Biochemist: The target's chain ends on a bare glycine, the second of a pair, and that tail lies inside the site our nanobody covers. The target is a bacterial MoaD/ThiS family protein, a family of small sulfur carriers that work through this Gly-Gly end. Here are both chains, each numbered sequentially as shown.

Target: MATIRIPTPLRPYTNGRSDLTVSGGTIGQVLDNLVQQYPALRAHIFNENGELRPFVNLFIGEDNINDLQGTHTPVKEEDRILLIPSIAGG

Nanobody, the parent sequence we start from: EVQLVESGGGLVQTGDSLRLSCAASGSLSGLGFMAWFRQAPGKQRELVARVLSSGRTYYADFAKVRFTISRDTAKQTVYLQMSSLRPEDTAVYYCAVLPGYDLYWGQGTQVTVSS

What does the site look like, and how far can we trust it?

Structural biologist: The structures are predicted, and every call on binding is computed from how the modelled interface looks; nothing here is measured, so real binding is unknown. On the target, E62, D63 and D67 form an acidic region, R5, R11 and R80 are basic, and L82, I84 and I87 are greasy. In the parent sequence, CDR2 and CDR1 face mainly the acids, CDR3 faces the arginines and the greasy strands, and the binder's framework runs along the glycine tail.

Biochemist: Does G32D + L52Y weaken or strengthen the predicted grip on the target?

Structural biologist: It weakens it, by a large margin in the prediction. The parent's G32, in CDR1, only grazes the target's E62, while L52, in CDR2, packs against it. The variant settles into no pose we can trust, so its new contacts can't be read. Perhaps bulk matters: glycine has no side chain, and D32 adds one. The swaps came together, so neither can be blamed alone, and the parent stays.

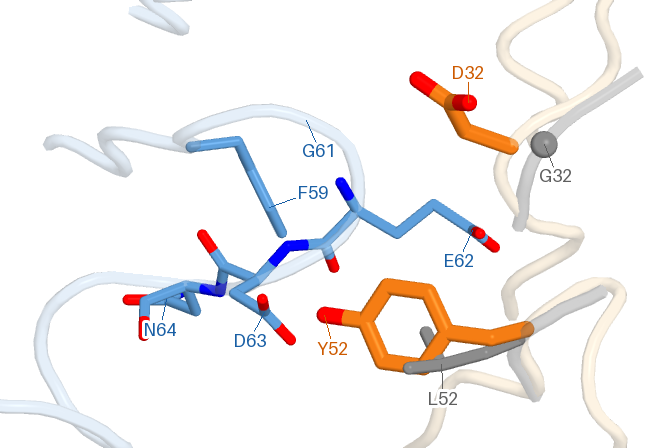
G32D and L52Y near the target's F59, G61, E62, D63 and N64 (blue), with old side chains gray and new ones orange, laid onto the parent's pose. Here and below, any dashes link polar atoms that lie close in one sampled model; a bond that most other predictions lack is treated as absent in the text.

Biochemist: Does the R50N + L98W + D102N variant bind the target more tightly than the parent sequence?

Structural biologist: No, binding is predicted to be far weaker. In the parent, R50 in CDR2 packs on the target's F59 and N64, its side chain hydrogen-bonds to the backbone of E62, and it forms a salt bridge with D67. In CDR3, D102 pairs with R5 and R11, and L98 packs on L82. The variant's pose is too uncertain to show what replaces these. A likely factor is charge: asparagine is neutral, so neither N50 nor N102 can keep a salt bridge. The parent is unchanged.

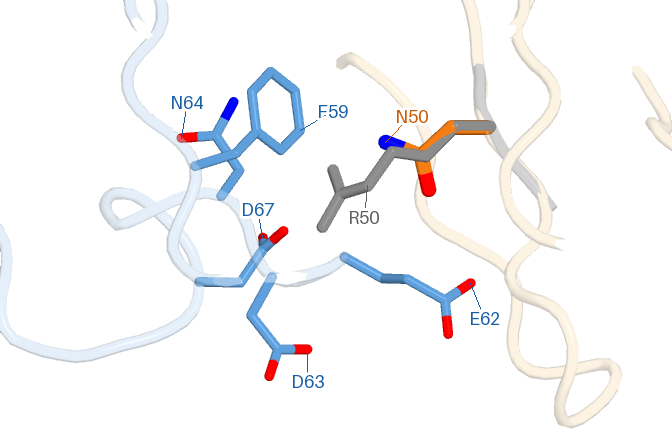
R50N near the target's F59, E62, D63, N64 and D67, laid onto the parent's pose.

Biochemist: Does the G32N + R50W variant hold on to the target more tightly?

Structural biologist: Seemingly not; its predicted grip loosens a great deal. G32 gives up its light touch on the target's E62, and R50 its whole set of contacts with F59, E62, N64 and D67, with no dependable pose to show what comes instead. Tryptophan is large and aromatic but uncharged, so it probably can't stand in for arginine opposite D67. N32 may contribute too. We keep the parent.

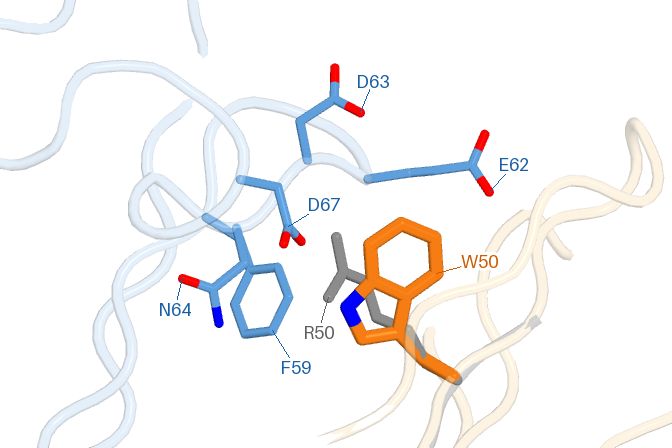
R50W near the target's F59, E62, D63, N64 and D67, laid onto the parent's pose.

Biochemist: How does the G32V + L98S substitution alter the interaction between binder and target?

Structural biologist: The interaction is much diminished, according to the model. L98 in CDR3 packs on the target's L82, and G32 brushes E62; neither replacement can be placed with confidence. Serine is small and polar, so it is plausibly a poor partner for a leucine, but V32 arrives in the same variant and could share the blame. The parent carries on as it was.

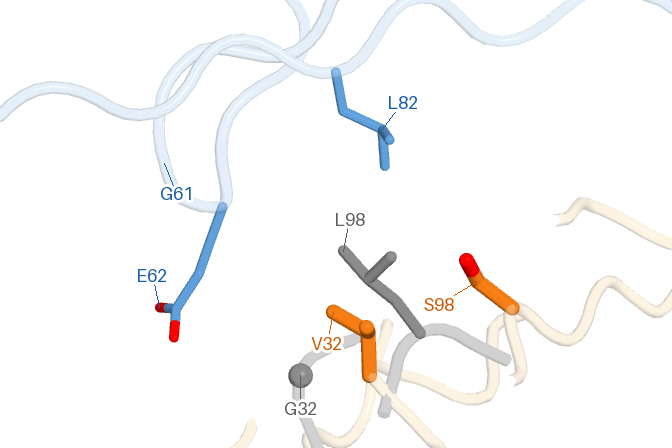
G32V and L98S near the target's G61, E62 and L82.

Biochemist: In which direction does G32Y + Y58S + L98M push predicted binding?

Structural biologist: Downward, and far. Y58 in CDR2 packs on the target's D67, L98 on L82, and G32 barely reaches E62. Once again the model gives no firm placement for the new side chains. S58 lacks the aromatic ring that Y58 lays against D67, which may hurt. M98 is still greasy, so it is a less obvious suspect, but three swaps at once leave the cause open. No change of parent.

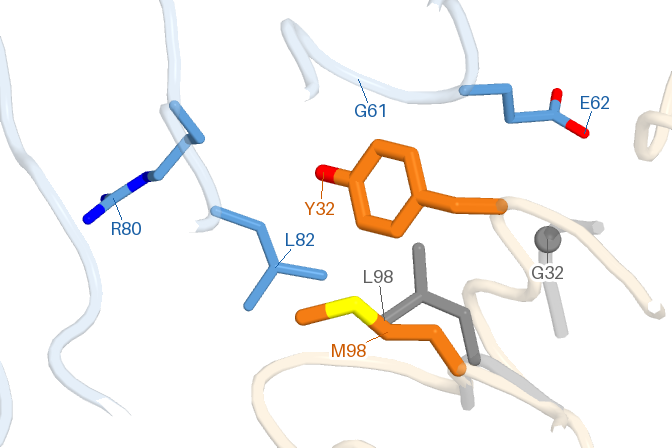
G32Y and L98M near the target's G61, E62, R80 and L82, laid onto the parent's pose.

Biochemist: Imagine a binder that differs from the parent only by Y58R + L98G. How would its affinity compare?

Structural biologist: Much lower, by prediction. On paper, R58 puts a positive charge opposite the target's D67, where Y58 packs. That doesn't rescue the variant, whose pose can't be relied on. G98 has no side chain to pack on L82 as L98 does, which is a reasonable guess at part of the loss. The swaps aren't separated, and the parent holds.

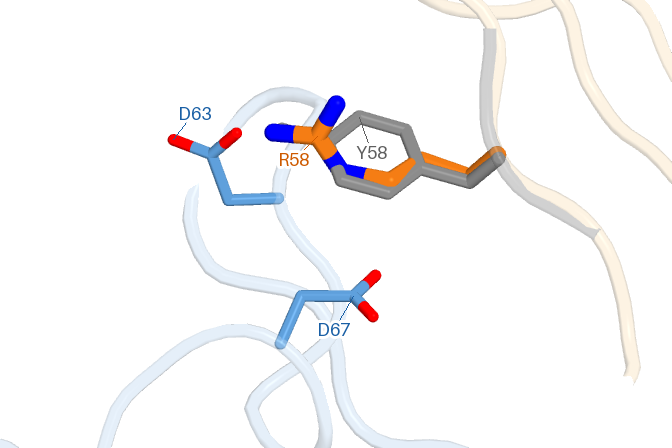
Y58R near the target's D63 and D67, laid onto the parent's pose.

Biochemist: And L52K + T57A + G100N: a weaker or a stronger predicted grip?

Structural biologist: Stronger, plainly so in the prediction. K52 still packs on the target's E62, as L52 does, and adds a salt bridge with D63. At position 57 in CDR2, neither threonine nor alanine makes a steady contact. In CDR3, N100 just grazes R5, where G100 has no lasting contact. The natural inference is that a positive charge at 52 suits this acidic patch, though no variant isolates it. All three swaps are carried forward in the new parent sequence.

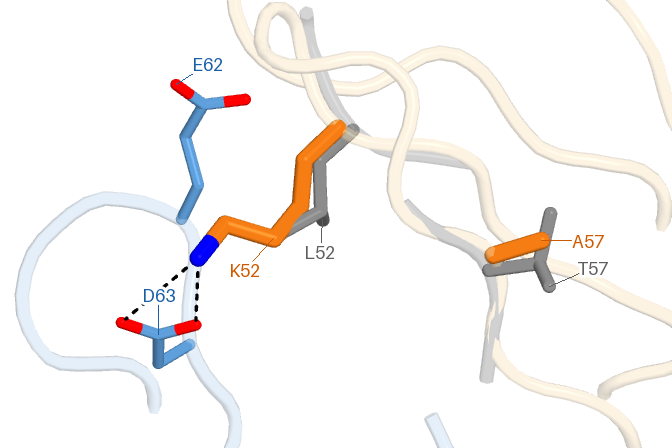
L52K and T57A near the target's E62 and D63.

Biochemist: Against that new parent, does the S53H + L103M variant bind more tightly?

Structural biologist: No; binding is predicted to be weaker. S53 in CDR2 reaches the target's E62 twice, through its backbone and its side chain; H53 keeps only the backbone hydrogen bond. In CDR3, L103 packs on I84, while M103 lightly touches L82 and I84. F33 in CDR1 also loses its backbone hydrogen bond to E62, and Y101 gains packing on R5. Histidine is bulkier than serine, which may disturb this close contact, but M103 is a second candidate. The parent stays.

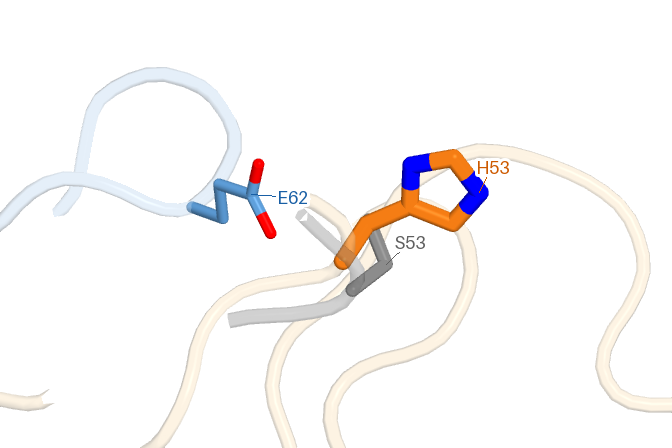
S53H near the target's E62.

Biochemist: Does the G32R + K52R + S53K variant hold on more tightly?

Structural biologist: Seemingly not; the predicted grip drops sharply. The variant brings more positive charge toward the target's E62 and D63, yet yields no pose worth reading. R52 keeps the charge of K52, so charge at 52 doesn't explain the loss. More likely, long side chains at 32 and 53 crowd spots where glycine and serine are small, and K53 can't be shown to keep the contacts S53 makes with E62. The parent is retained.

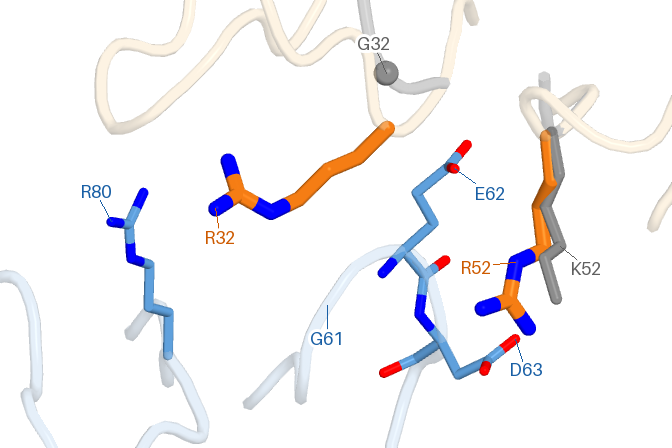
G32R and K52R near the target's G61, E62, D63 and R80, laid onto the parent's pose.

Biochemist: How does G32R + F33I + R50I alter the interaction?

Structural biologist: It is strongly diminished in the model. In this parent, R50 packs on the target's F59 and G90, its side chain hydrogen-bonds to the backbones of E62 and G90, and it forms a salt bridge with D67. F33 packs on F59 and E62 and hydrogen-bonds to E62 through its backbone. No replacement contacts can be read with confidence. Isoleucine is uncharged, so I50 can't pair with D67; that probably matters, with R32 and I33 as possible accomplices. The parent is untouched.

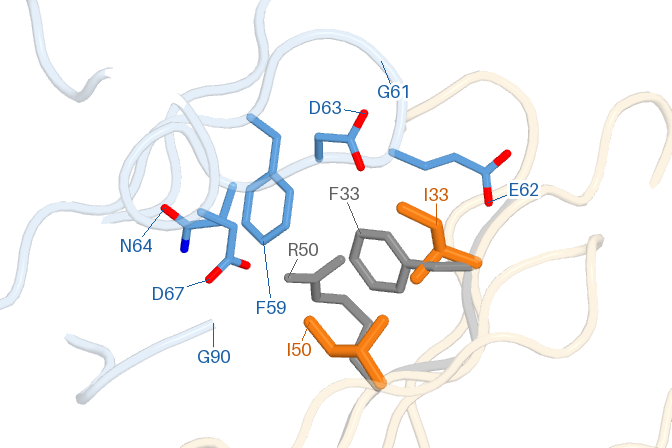
F33I and R50I near the target's F59, G61, E62, D63, N64, D67 and G90, laid onto the parent's pose.

Biochemist: In which direction does K52E + D102Y push binding?

Structural biologist: Downward, with a large predicted loss. K52 packs on the target's E62 and pairs with D63; D102 packs on R5 and forms a salt bridge with it. The variant's pose is unreliable, but the charges suggest a reason: E52 sets an acid against acids, and Y102 has no negative charge for R5. Which swap costs more can't be told. We stay with the parent.

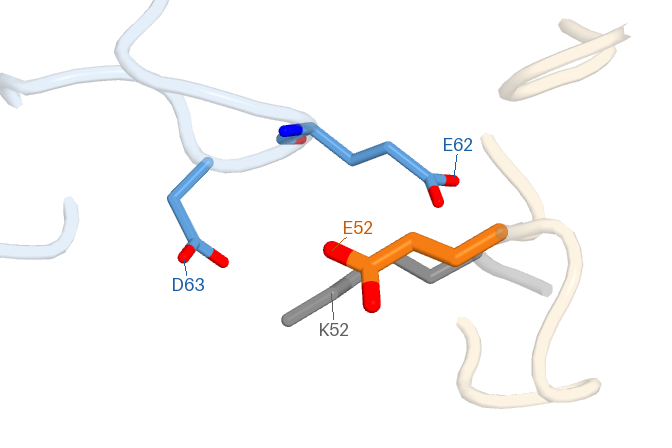
K52E near the target's E62 and D63.

Biochemist: Take a binder that differs from the parent only by Y58F + Y101T + L103P. How would its affinity compare?

Structural biologist: Lower, by prediction. F58 still packs on the target's D67, and P103 still packs on I84. The visible change is in CDR3 at 101: Y101 packs on G61 and R80 and hydrogen-bonds to R5 through its backbone, whereas T101 only skims R5 and L82. Losing a large aromatic side chain may be the cost. The whole pose also shifts, though. R45's backbone bond moves from A88 to I87, and Q39 and Q44 gain hydrogen bonds, while F33 loses its bond to E62 and F37 its packing on I87. The parent remains.

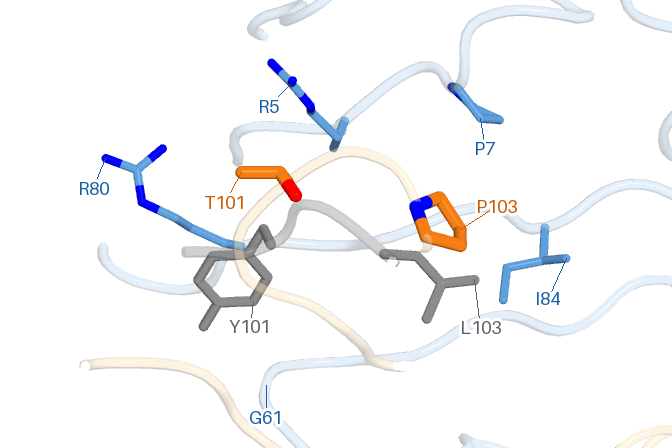
Y101T and L103P near the target's R5, P7, G61, R80 and I84.

Biochemist: Does Y58F + P99A weaken or strengthen the predicted grip?

Structural biologist: It strengthens it, plainly. The contacts don't really say why. F58 packs on the target's D67 just as Y58 does, and position 99 in CDR3 has no steady contact with either proline or alanine. The one listed change is at L98, which moves from L82 to E62. The ring at 58 seems to be what counts, since no contact is lost there along with the tyrosine hydroxyl. Both swaps go into the new parent sequence.

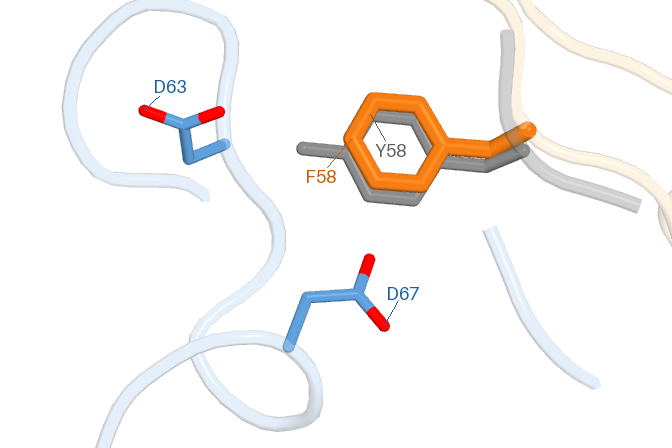
Y58F near the target's D63 and D67.

Biochemist: Does the G32S + D102L variant bind more tightly than this parent?

Structural biologist: No; binding is predicted to be far weaker. S32 actually packs on the target's E62, which G32 only grazes. L102 still packs on R5 but loses the salt bridge, and W105 in the framework no longer packs on I87. The missing charge opposite R5 is the likeliest reason, though S32 isn't cleared. The parent stands.

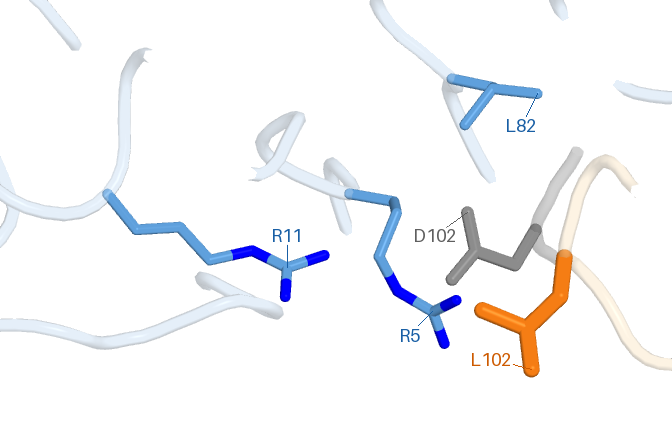
D102L near the target's R5, R11 and L82.

Biochemist: Does the K52Y + S53A variant hold on more tightly?

Structural biologist: Seemingly not; the grip is predicted to loosen greatly. Y52 packs on the target's E62 and gains a hydrogen bond to D67, but the salt bridge with D63 is gone. A53 keeps the backbone hydrogen bond to E62 and loses the side-chain one. Nearby, R50 stops packing on F59, and F58 on D67. The lost charge and the lost hydroxyl are both plausible causes. The parent is kept.

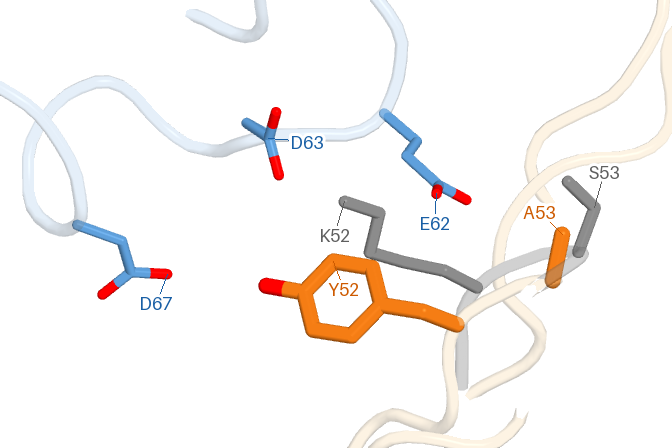
K52Y and S53A near the target's E62, D63 and D67.

Biochemist: How does the G32P + F33P substitution alter the interaction?

Structural biologist: It is diminished, heavily so in the prediction. F33 packs on the target's F59 and E62 and uses its backbone to hydrogen-bond to E62. Proline has no aromatic ring and no backbone NH, and two in a row probably constrain CDR1. With no credible pose, that stays an inference. The parent doesn't change.

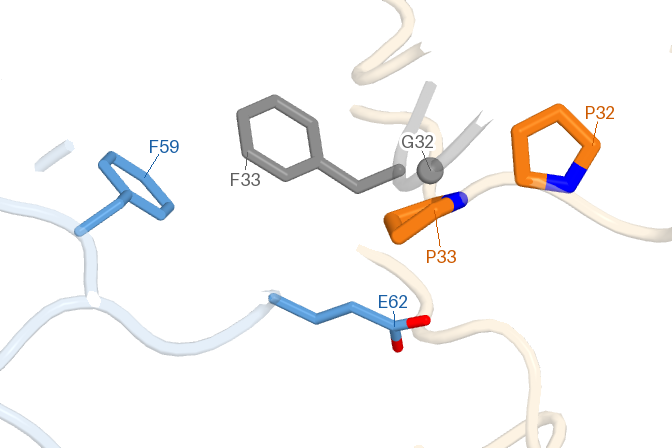
G32P and F33P near the target's F59 and E62.

Biochemist: In which direction does G32K + R50L push binding?

Structural biologist: Downward, by a wide predicted margin. L50 is uncharged, so it can't replace R50's salt bridge with the target's D67, nor its side-chain hydrogen bonds to the backbones of E62 and G90. K32 puts a positive charge near E62, without evident benefit. Where the new side chains would rest is unclear, and the parent persists.

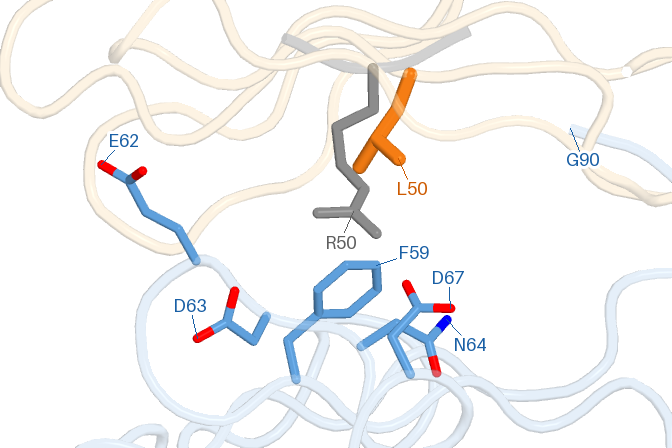
R50L near the target's F59, E62, D63, N64, D67 and G90.

Biochemist: How would the affinity of a binder with F58K + L98D compare with the parent's?

Structural biologist: Lower, by prediction. K58 merely brushes the target's D67, despite its opposite charge, where F58 packs on it. D98 has no steady contact, while L98 packs on E62; an acid next to an acid is a likely mismatch. The pose shifts as well: F33 gains packing on L82 and Q39 gains hydrogen bonds to the I87 and A88 backbones, but F37 leaves I87 and G90, and R45 loses its backbone bond with A88. The parent is still the reference.

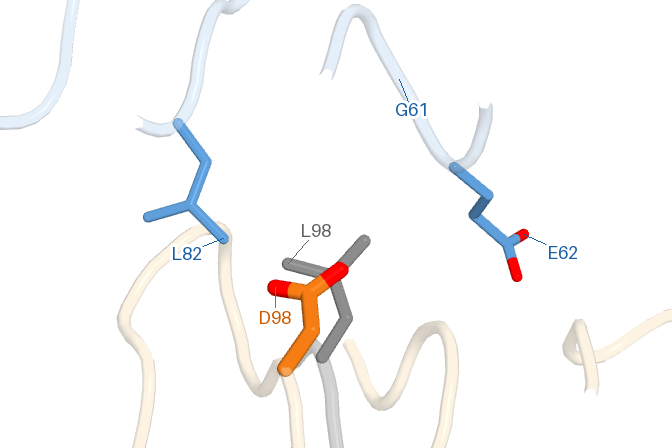
L98D near the target's G61, E62 and L82.

Biochemist: Does G32S + F33G + L103E weaken or strengthen the grip?

Structural biologist: It weakens it severely, according to the model. F33 gives up its ring against the target's F59 and E62, and L103 its packing on I84. The variant has no trustworthy pose, but a charged E103 facing a greasy isoleucine is a probable problem, as is a bare G33. The three swaps can't be told apart.

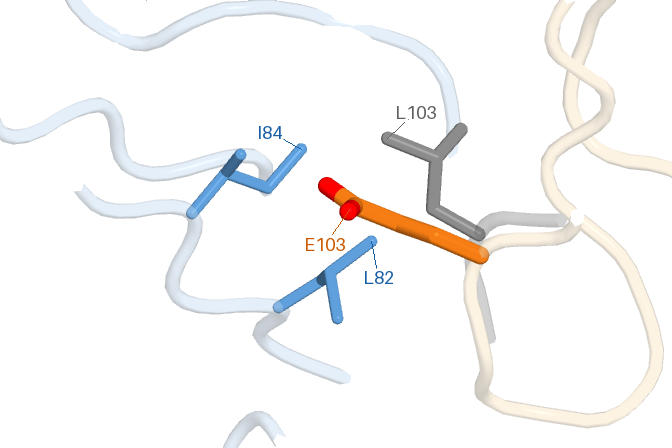
L103E near the target's L82 and I84, laid onto the parent's pose.

Biochemist: So which sequence comes out on top overall?

Structural biologist: The parent that took in Y58F + P99A. Relative to the start it carries L52K, T57A, Y58F, P99A and G100N, and it is predicted to bind far better, with moderate confidence in its modelled interface.

Overall best: EVQLVESGGGLVQTGDSLRLSCAASGSLSGLGFMAWFRQAPGKQRELVARVKSSGRAFYADFAKVRFTISRDTAKQTVYLQMSSLRPEDTAVYYCAVLANYDLYWGQGTQVTVSS

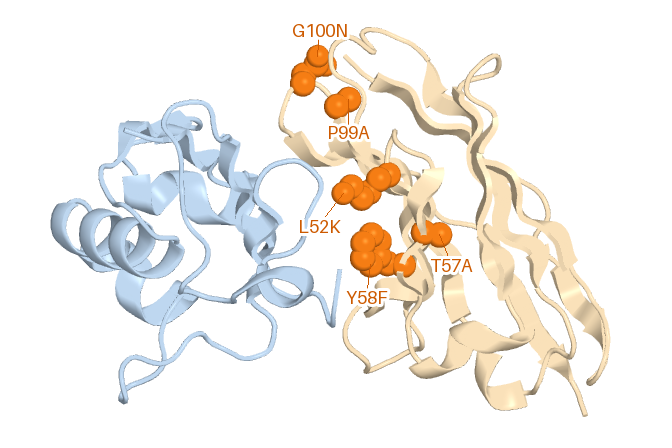
The whole final complex, target pale blue and binder pale orange, with the side chains that differ from the start as orange spheres.

Biochemist: What does this target want from a binder?

Structural biologist: The predictions favor matching its charges. Facing the acids, keep arginine at 50: N, W, I and L all lose the charge, and all sit in much weaker variants. Lysine at 52 looks good beside E62 and D63, while glutamate and tyrosine fare badly; arginine there is unresolved. Facing R5, keep aspartate at 102, since N, Y and L all fail in company.

Keep an aromatic ring at 33 and at 58, where phenylalanine serves well and an added positive charge doesn't help. Y101 probably deserves its ring too. Greasy side chains suit 98 and 103; polar or charged ones are poor bets, though even methionine appears only in weaker variants. Keep serine at 53, small and able to hydrogen-bond to E62, and glycine at 32, where every replacement tried, whatever its charge or size, came in a much weaker variant.

Most swaps traveled in groups, so these are leanings rather than proofs. The roles of A57, A99 and N100 are unclear, and the framework residues along the glycine tail were never varied, so their importance is read from contacts alone.